Scientist: The target is an Acinetobacter SseB protein N-terminal domain-containing protein, possibly just one domain of it: MQNQKLELLFSKTSQQPELFSEFLNQLLISDVFCIGDDSDQSNVYFQMLETPEGEQAIPFFLSLDTLRSSFGDDLDYFIMSARDFFEMTKGAVLLLNPASDYMKEFAPDEIEFLLSLGLS

The starting binder is a nanobody, numbered sequentially rather than by an antibody scheme: QVQLVESGGGLVQVGGSLRLSCVVSGSVERLNTMGWYRQAPGKRREMVADILPGGFTNYAGSVKGRFTISRDNAKKTSYLQMNNVKPEDTGVYYCRLLNGGAYWGQGTQVTVSS

Structure prediction before any mutation:
């Protein structure tokens, strides 16, 4: 429910870039969907994707429906706060909704920069 | 009507190479994630590789570095290049397309002989 509104807001940012600050603020108080295994909280596993250039990137999703449309119904997933996700994945390239029309790639520097703006 | 047809399976010697192809036919609005799965006798079907529309890929640990998935969107085709094959790679290989649901091919047999 809350993430449906977040996905709609995200989808508008490509046409209305001024909405991205609002999107980021809402994302930071939201949960995200991840592929992997969080059964051991001291050693969470995040599934990686390889970019066309051969670099590693971590996918995350704003909703279960988007995750399932990208990877199917049979993959293990888990949910965590976006803040925790960004902390645990520092240094990685991140892919928001990677198979959707509104996919966004975040470079490591970009995430840290965006967080500095949202925390001020 | 969406159909997936695999080809390229067969017998290959340990350490050899084989290339599988999967052609998607029928009306699809957008080709989303394409993938390859395999099933050995007595085992569950397992993911081998996925490739997203933007070219991002994912591999099972057992095949990483040996297999390469690719796609040609204009030809509606995915490919699985299998190098340095091992006996445990033996099985039926299925291609999969995600497009509002999962579509599967009929499978192609790969047999790795010593």

Where does it sit?

Colleague: Its CDR2 lies along the target strand from Leu49 to Thr51 and reaches the loop holding Pro98 and Ala99. CDR1 and CDR3 meet the end of a target helix, around Ser70 and Phe71. All structures and binding effects here are computed, and none is measured.

Scientist: With Thr57Ala in CDR2, is binding tightened or loosened?

Colleague: Greatly loosened, the prediction suggests. Thr57 makes a backbone hydrogen bond with target Glu50. Alanine could do likewise, but the variant has no reliable pose, so the contacts offer no explanation.

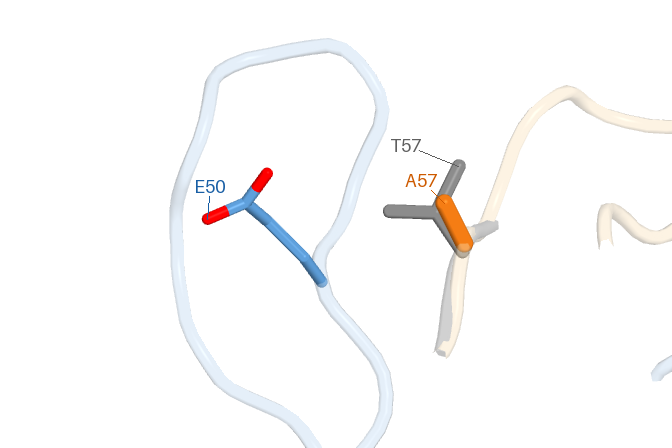
Thr57Ala overlaid on the starting pose near Glu50, with the old side chain gray, the new one orange and target residues blue. Throughout, dashed lines are the polar contacts of just the one model drawn; the text goes by what most predictions agree on, which may be fewer bonds.

Scientist: Does Asp50Ser in CDR2 give better affinity than the incumbent, our best design so far?

Colleague: No, predicted affinity is about equal. Asp50 only grazes target Phe71, and serine makes no lasting contact. Binder Tyr37 and Arg96 gain polar contacts with target Asp74, without evident benefit.

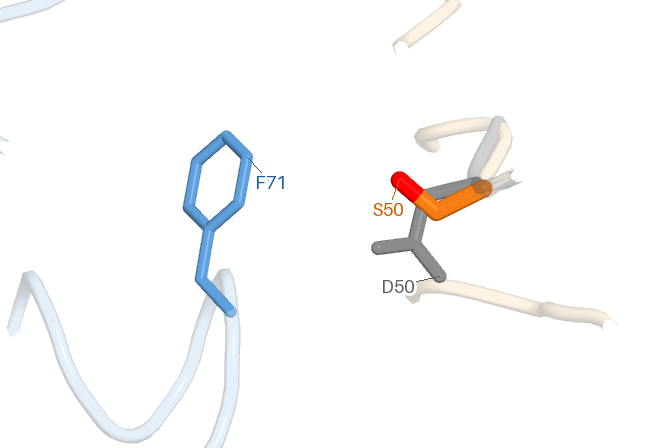
Asp50Ser beside target Phe71.

Scientist: What would you anticipate from Thr57His?

Colleague: Essentially no change in predicted binding. Histidine keeps the backbone bond to target Glu50 and adds packing and another hydrogen bond there, while binder Lys64 gains a salt bridge to it. Binder Asn58 loses its packing on target Leu49, perhaps offsetting those gains.

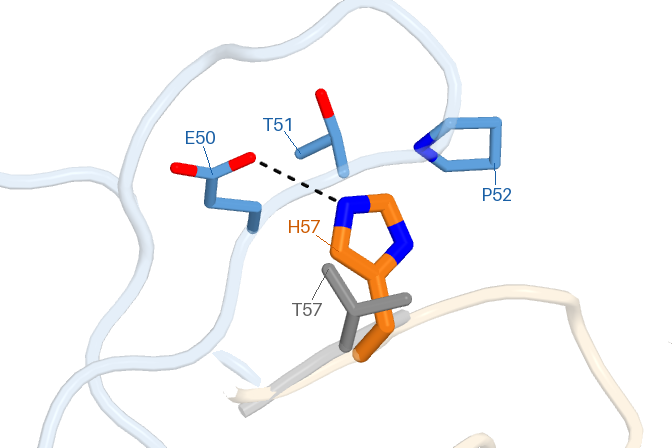
Thr57His with target Glu50, Thr51 and Pro52.

Scientist: Does Asn58Ile in CDR2 strengthen or weaken the complex?

Colleague: It is predicted to strengthen it, and this variant becomes the incumbent. Isoleucine gives up a hydrogen bond to target Gln47 but still packs against Gln47 and Leu49. A nonpolar side chain probably suits that leucine better. Framework residues Tyr37 and Met47 also gain packing on target Asp74 and Leu75, respectively.

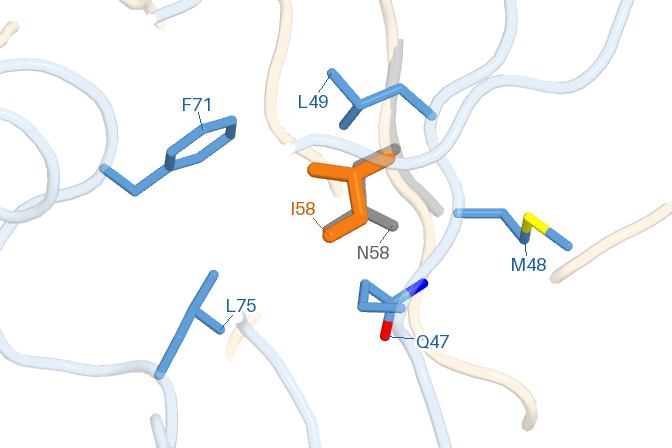
Asn58Ile among target Gln47, Leu49, Phe71 and Leu75.

Scientist: With Gly55Met/Phe56Leu/Ile58Phe/Leu98Tyr, is binding tightened or loosened?

Colleague: Much loosened, as modelled. In the incumbent, Gly55 skims the target strand, Phe56 and Ile58 pack around target Leu49, and Leu98 rests on target Phe71 and Gly72. The variant finds no dependable pose, and no single substitution can be blamed.

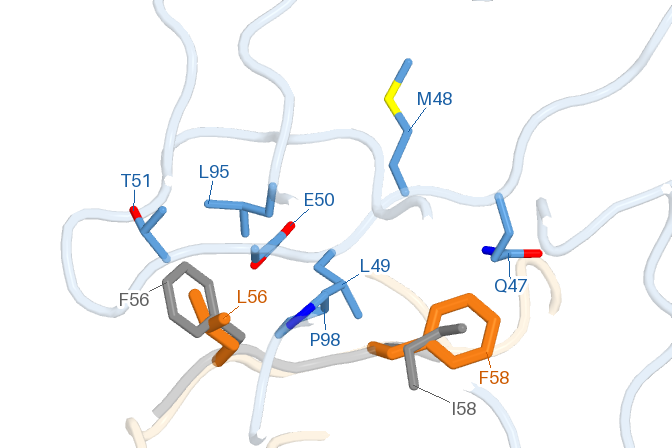
Phe56Leu and Ile58Phe near target Gln47, Leu49, Thr51 and Leu95.

Scientist: Does Thr33Ser in CDR1 improve on the incumbent's affinity?

Colleague: No, predicted affinity is poorer. Both side chains hydrogen-bond to the backbone of target Ser70, so the contacts don't reveal why losing a methyl group hurts here.

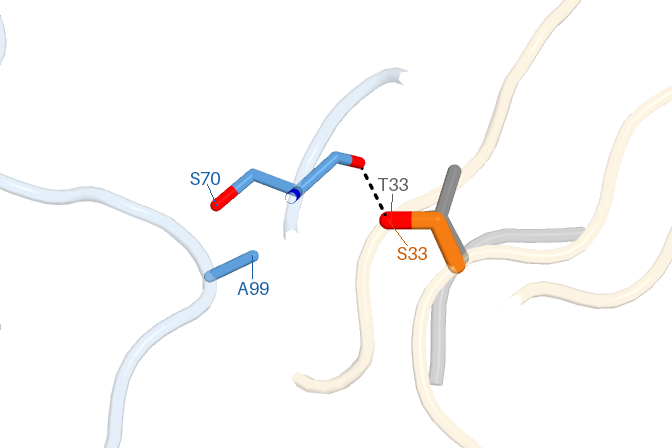
Thr33Ser with target Ser70 and Ala99.

Scientist: What would you expect from Leu98Tyr alone, in CDR3?

Colleague: A predicted decline. Leucine packs on target Phe71 and Gly72. Tyrosine keeps Gly72, reaches Arg68 and Ser69, and hydrogen-bonds to the Arg68 backbone, but leaves Phe71. That lost hydrophobic contact may outweigh the gains, including a salt bridge from binder Arg96 to target Asp74.

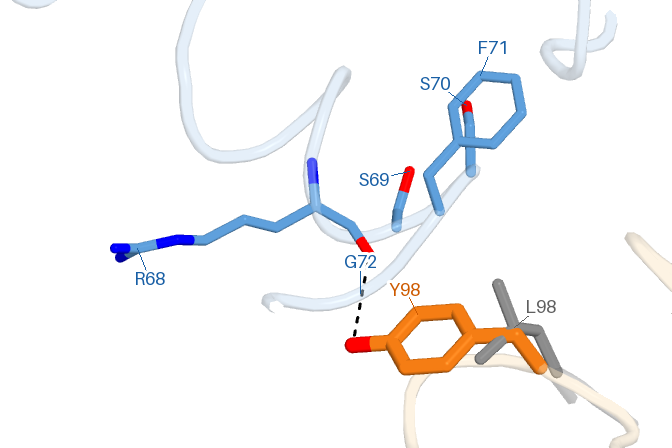
Leu98Tyr beside target residues Arg68 through Gly72.

Scientist: Does Thr57Ala strengthen or weaken the complex now that Ile58 is present?

Colleague: Neither, by the prediction, so the incumbent stays. Alanine retains the backbone bond to target Glu50, and binder Ile58 picks up target Phe71. Given the earlier result, Ile58 may steady the interface enough to make threonine's side chain dispensable.

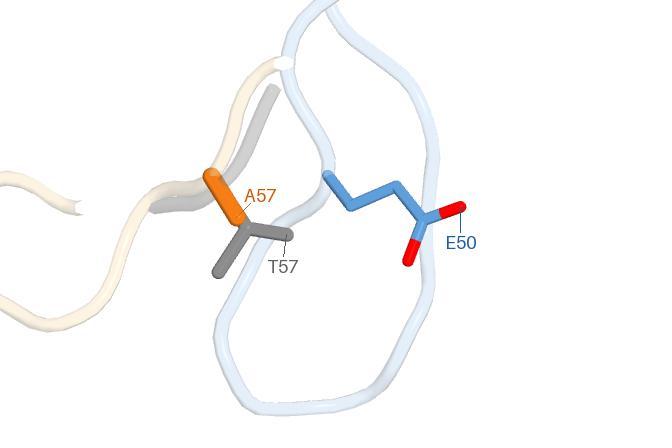
Thr57Ala next to target Glu50.

Scientist: With Asn32Arg/Thr33Ser/Thr57Ala/Leu98Ile, is binding tightened or loosened?

Colleague: Tightened, by the look of the prediction, and all four carry forward. Asn32 only brushes the target, whereas the longer arginine hydrogen-bonds to the backbone of target Ala99. Ser33 keeps its bond to target Ser70 and, like binder Ile58, gains packing on Phe71. Ala57 and Ile98 preserve their predecessors' contacts. The credit belongs to the combination, which includes a substitution that is unfavorable alone.

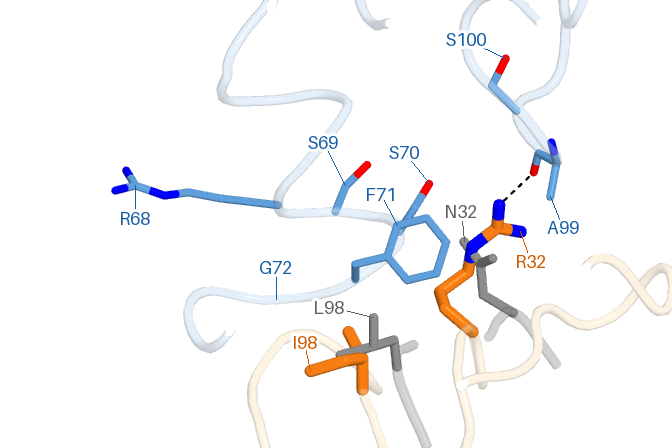
Leu98Ile and Asn32Arg with target Ser70, Phe71, Gly72 and Ala99.

Scientist: Does Arg30Ser in CDR1 give better affinity than this incumbent?

Colleague: Yes, predicted affinity is better, making this the new incumbent. In the starting design Arg30 bonds to target Ala99 and Asp101, but by now it has no stable contact, and serine has none either. Binder Arg32 gains a hydrogen bond to target Ser70, so removing a nearby positive charge may help it settle.

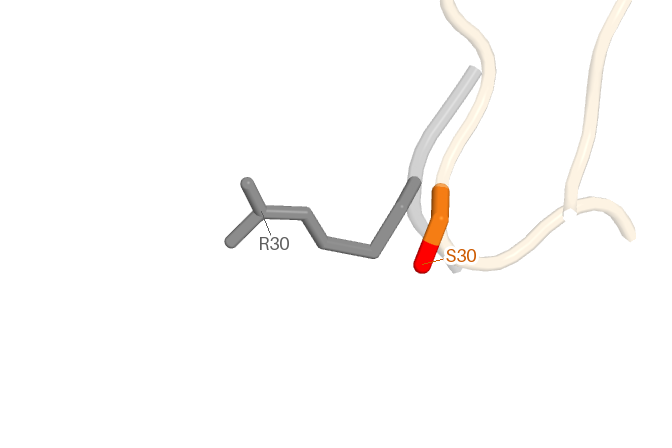
Ser30 replacing Arg30, with no target residue close enough to draw.

Scientist: What would you anticipate from the reversal Ser33Thr?

Colleague: A steep predicted decline. Ser33 now holds the backbone of target Ser70 through both its hydroxyl and its own backbone. Threonine keeps only the side-chain bond, and binder Arg32 loses its hydrogen bond and Leu52 its packing there. New contacts from binder Ile58 and Arg96 don't compensate. The methyl group, preferred earlier, seems to crowd the remodelled loop.

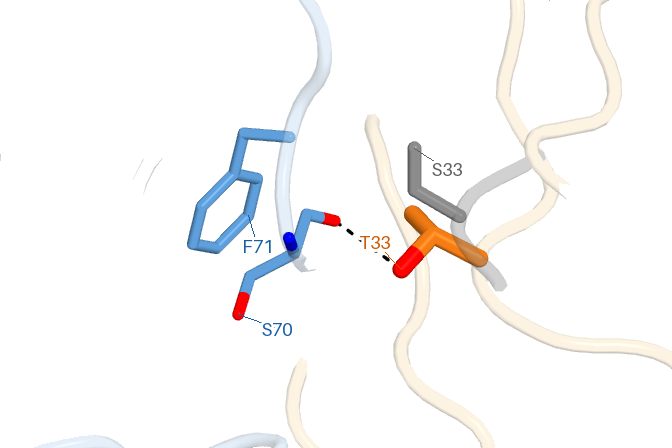
Ser33Thr beside target Ser70 and Phe71.

Scientist: Does Gly55Leu in CDR2 strengthen or weaken the complex?

Colleague: It is predicted to weaken it. Leucine packs on target Pro52, which glycine only skims, but Arg32's hydrogen bond and Ser33's backbone bond to target Ser70 disappear. Added bulk here may tilt the binder away from the helix.

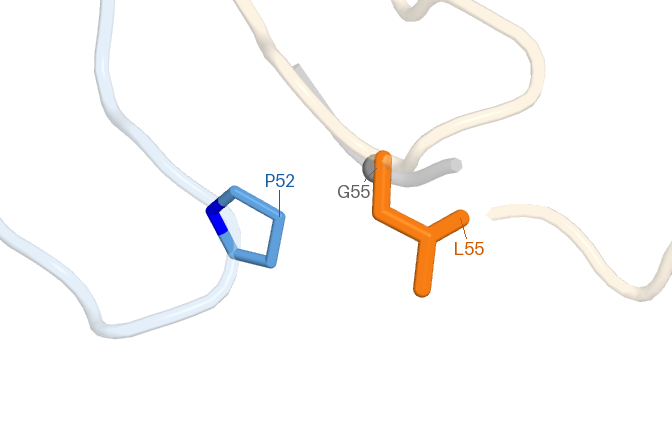
Gly55Leu against target Pro52.

Scientist: With Arg32Asn/Gly54Gln/Phe56Tyr/Ala57Gly, is binding tightened or loosened?

Colleague: Sharply loosened, as computed. Asn32 bonds to the backbone of target Ser69 in place of arginine's links to Ser70 and Ala99. Tyr56 keeps target Leu49, Thr51 and Leu95 but loses Pro52, Ala99 and Met103. Gln54 gains packing on target Ala99, and Gly57 keeps the backbone bond to Glu50. Other contacts with Ser70 also fade, and the damage can't be assigned to one substitution.

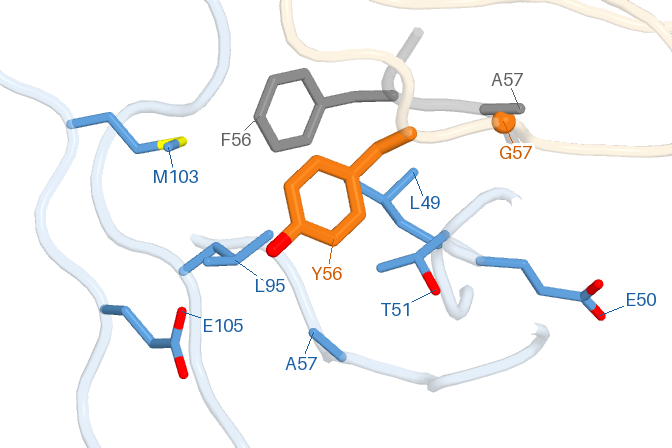
Phe56Tyr and Ala57Gly near target Leu49, Glu50, Leu95 and Met103.

Scientist: Does Gly54Arg in CDR2 beat the incumbent on affinity?

Colleague: No, predicted affinity is far poorer. Glycine just brushes target Pro52. Arginine extends toward target Asp101 and Met103 without gripping anything, while binder Arg32 loses its hydrogen bonds to target Ser70 and Ala99. The turn may lack room for such a side chain.

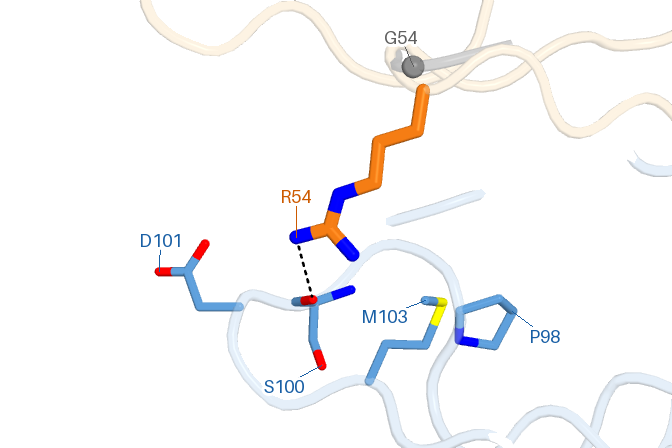
Gly54Arg near target Pro98, Ser100, Asp101 and Met103.

Scientist: What would you expect from Phe56Val?

Colleague: A large predicted decline. The phenylalanine ring fills a mostly hydrophobic patch formed by target Leu49, Thr51, Pro52, Leu95, Ala99 and Met103. Valine reaches only Leu49, and hydrogen bonds from CDR1 to target Ser70 also go. It is apparently too small to anchor the loop.

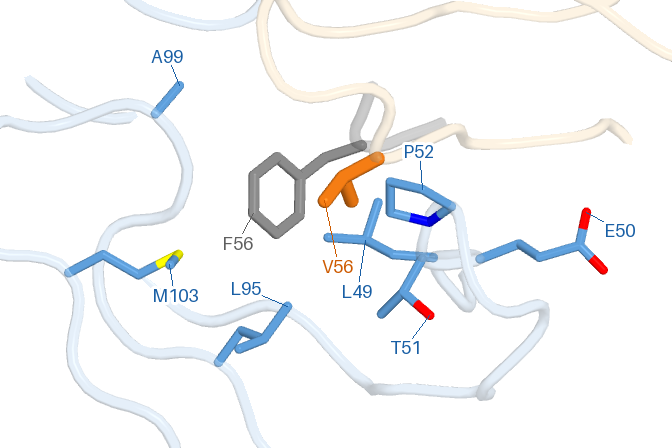
Phe56Val with target Leu49, Thr51, Pro52, Leu95, Ala99 and Met103.

Scientist: Does Ser33Leu strengthen or weaken the complex?

Colleague: It weakens it severely in the prediction, leaving no trustworthy pose. Leucine lacks the hydroxyl that serine and threonine offer the backbone of target Ser70, and is probably too bulky as well.

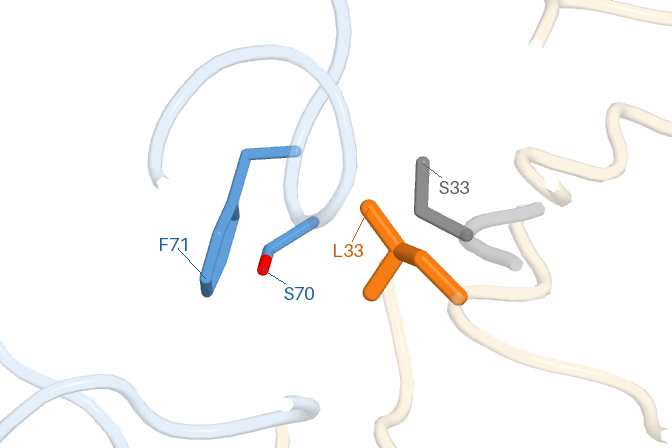
Ser33Leu near target Ser70 and Phe71.

Scientist: With Gly54Asp, is binding tightened or loosened?

Colleague: Greatly loosened, the model suggests. Aspartate merely grazes target Pro52, Ala99 and Met103, and binder Arg32 loses its hydrogen bond to target Ser70. Since both charges fare badly, glycine's small size or backbone freedom is probably what matters.

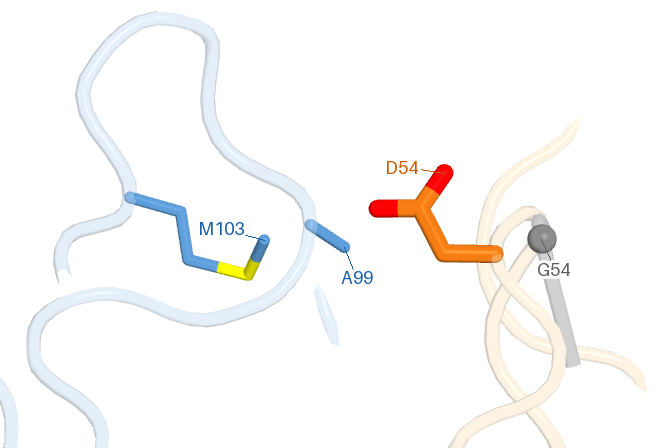
Gly54Asp beside target Ala99 and Met103.

Scientist: Does Ala57Arg give better affinity than the incumbent?

Colleague: No, predicted affinity is poorer. Arginine keeps the backbone bond to target Glu50 but forms no salt bridge with it, despite the opposite charges. Binder Arg32, Ser33 and Leu52 each lose a contact with target Ser70, for reasons the local contacts don't show.

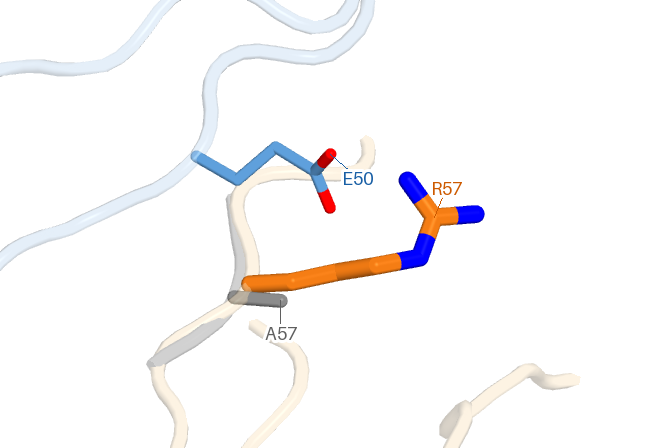
Ala57Arg next to target Glu50.

Scientist: Which design is best overall?

Colleague: The one carrying Arg30Ser/Asn32Arg/Thr33Ser/Thr57Ala/Asn58Ile/Leu98Ile, with a confidently modelled interface and far better predicted binding than the start: QVQLVESGGGLVQVGGSLRLSCVVSGSVESLRSMGWYRQAPGKRREMVADILPGGFAIYAGSVKGRFTISRDNAKKTSYLQMNNVKPEDTGVYYCRLINGGAYWGQGTQVTVSS

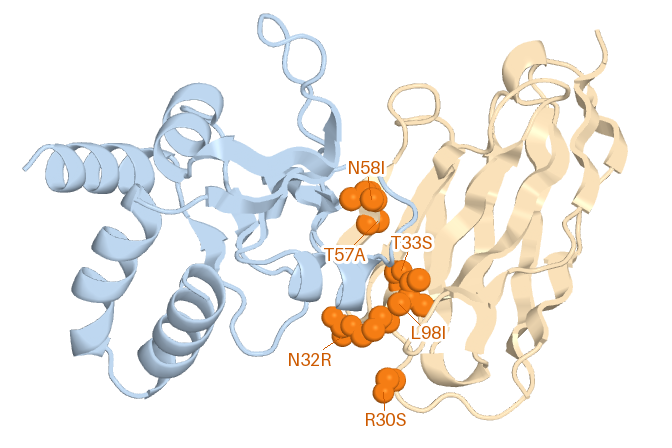
The final complex, with the target pale blue, the binder pale orange and side chains that differ from the start as orange spheres.

Scientist: So what does this target want from a binder?

Colleague: The predictions favor a hydrophobic anchor by the strand and a close polar fit at the helix end. Binder Phe56 fills the patch around target Leu49, Leu95 and Met103, while nonpolar Leu52, Ile58 and Ile98 gather around target Phe71. Position 57 pairs with target Glu50 through its backbone, so alanine suffices once Ile58 is present. In CDR1, the favored set is a long Arg32 reaching target Ser70 and Ala99, a small Ser33 bonding to the Ser70 backbone, and serine rather than arginine at 30.

They disfavor replacing the glycines at 54 and 55, shrinking Phe56, and putting arginine at 57 or tyrosine at 98. With the rest of that CDR1 in place, they also disfavor enlarging Ser33. A new contact is no gain in itself, especially when it costs the hydrogen bonds to target Ser70.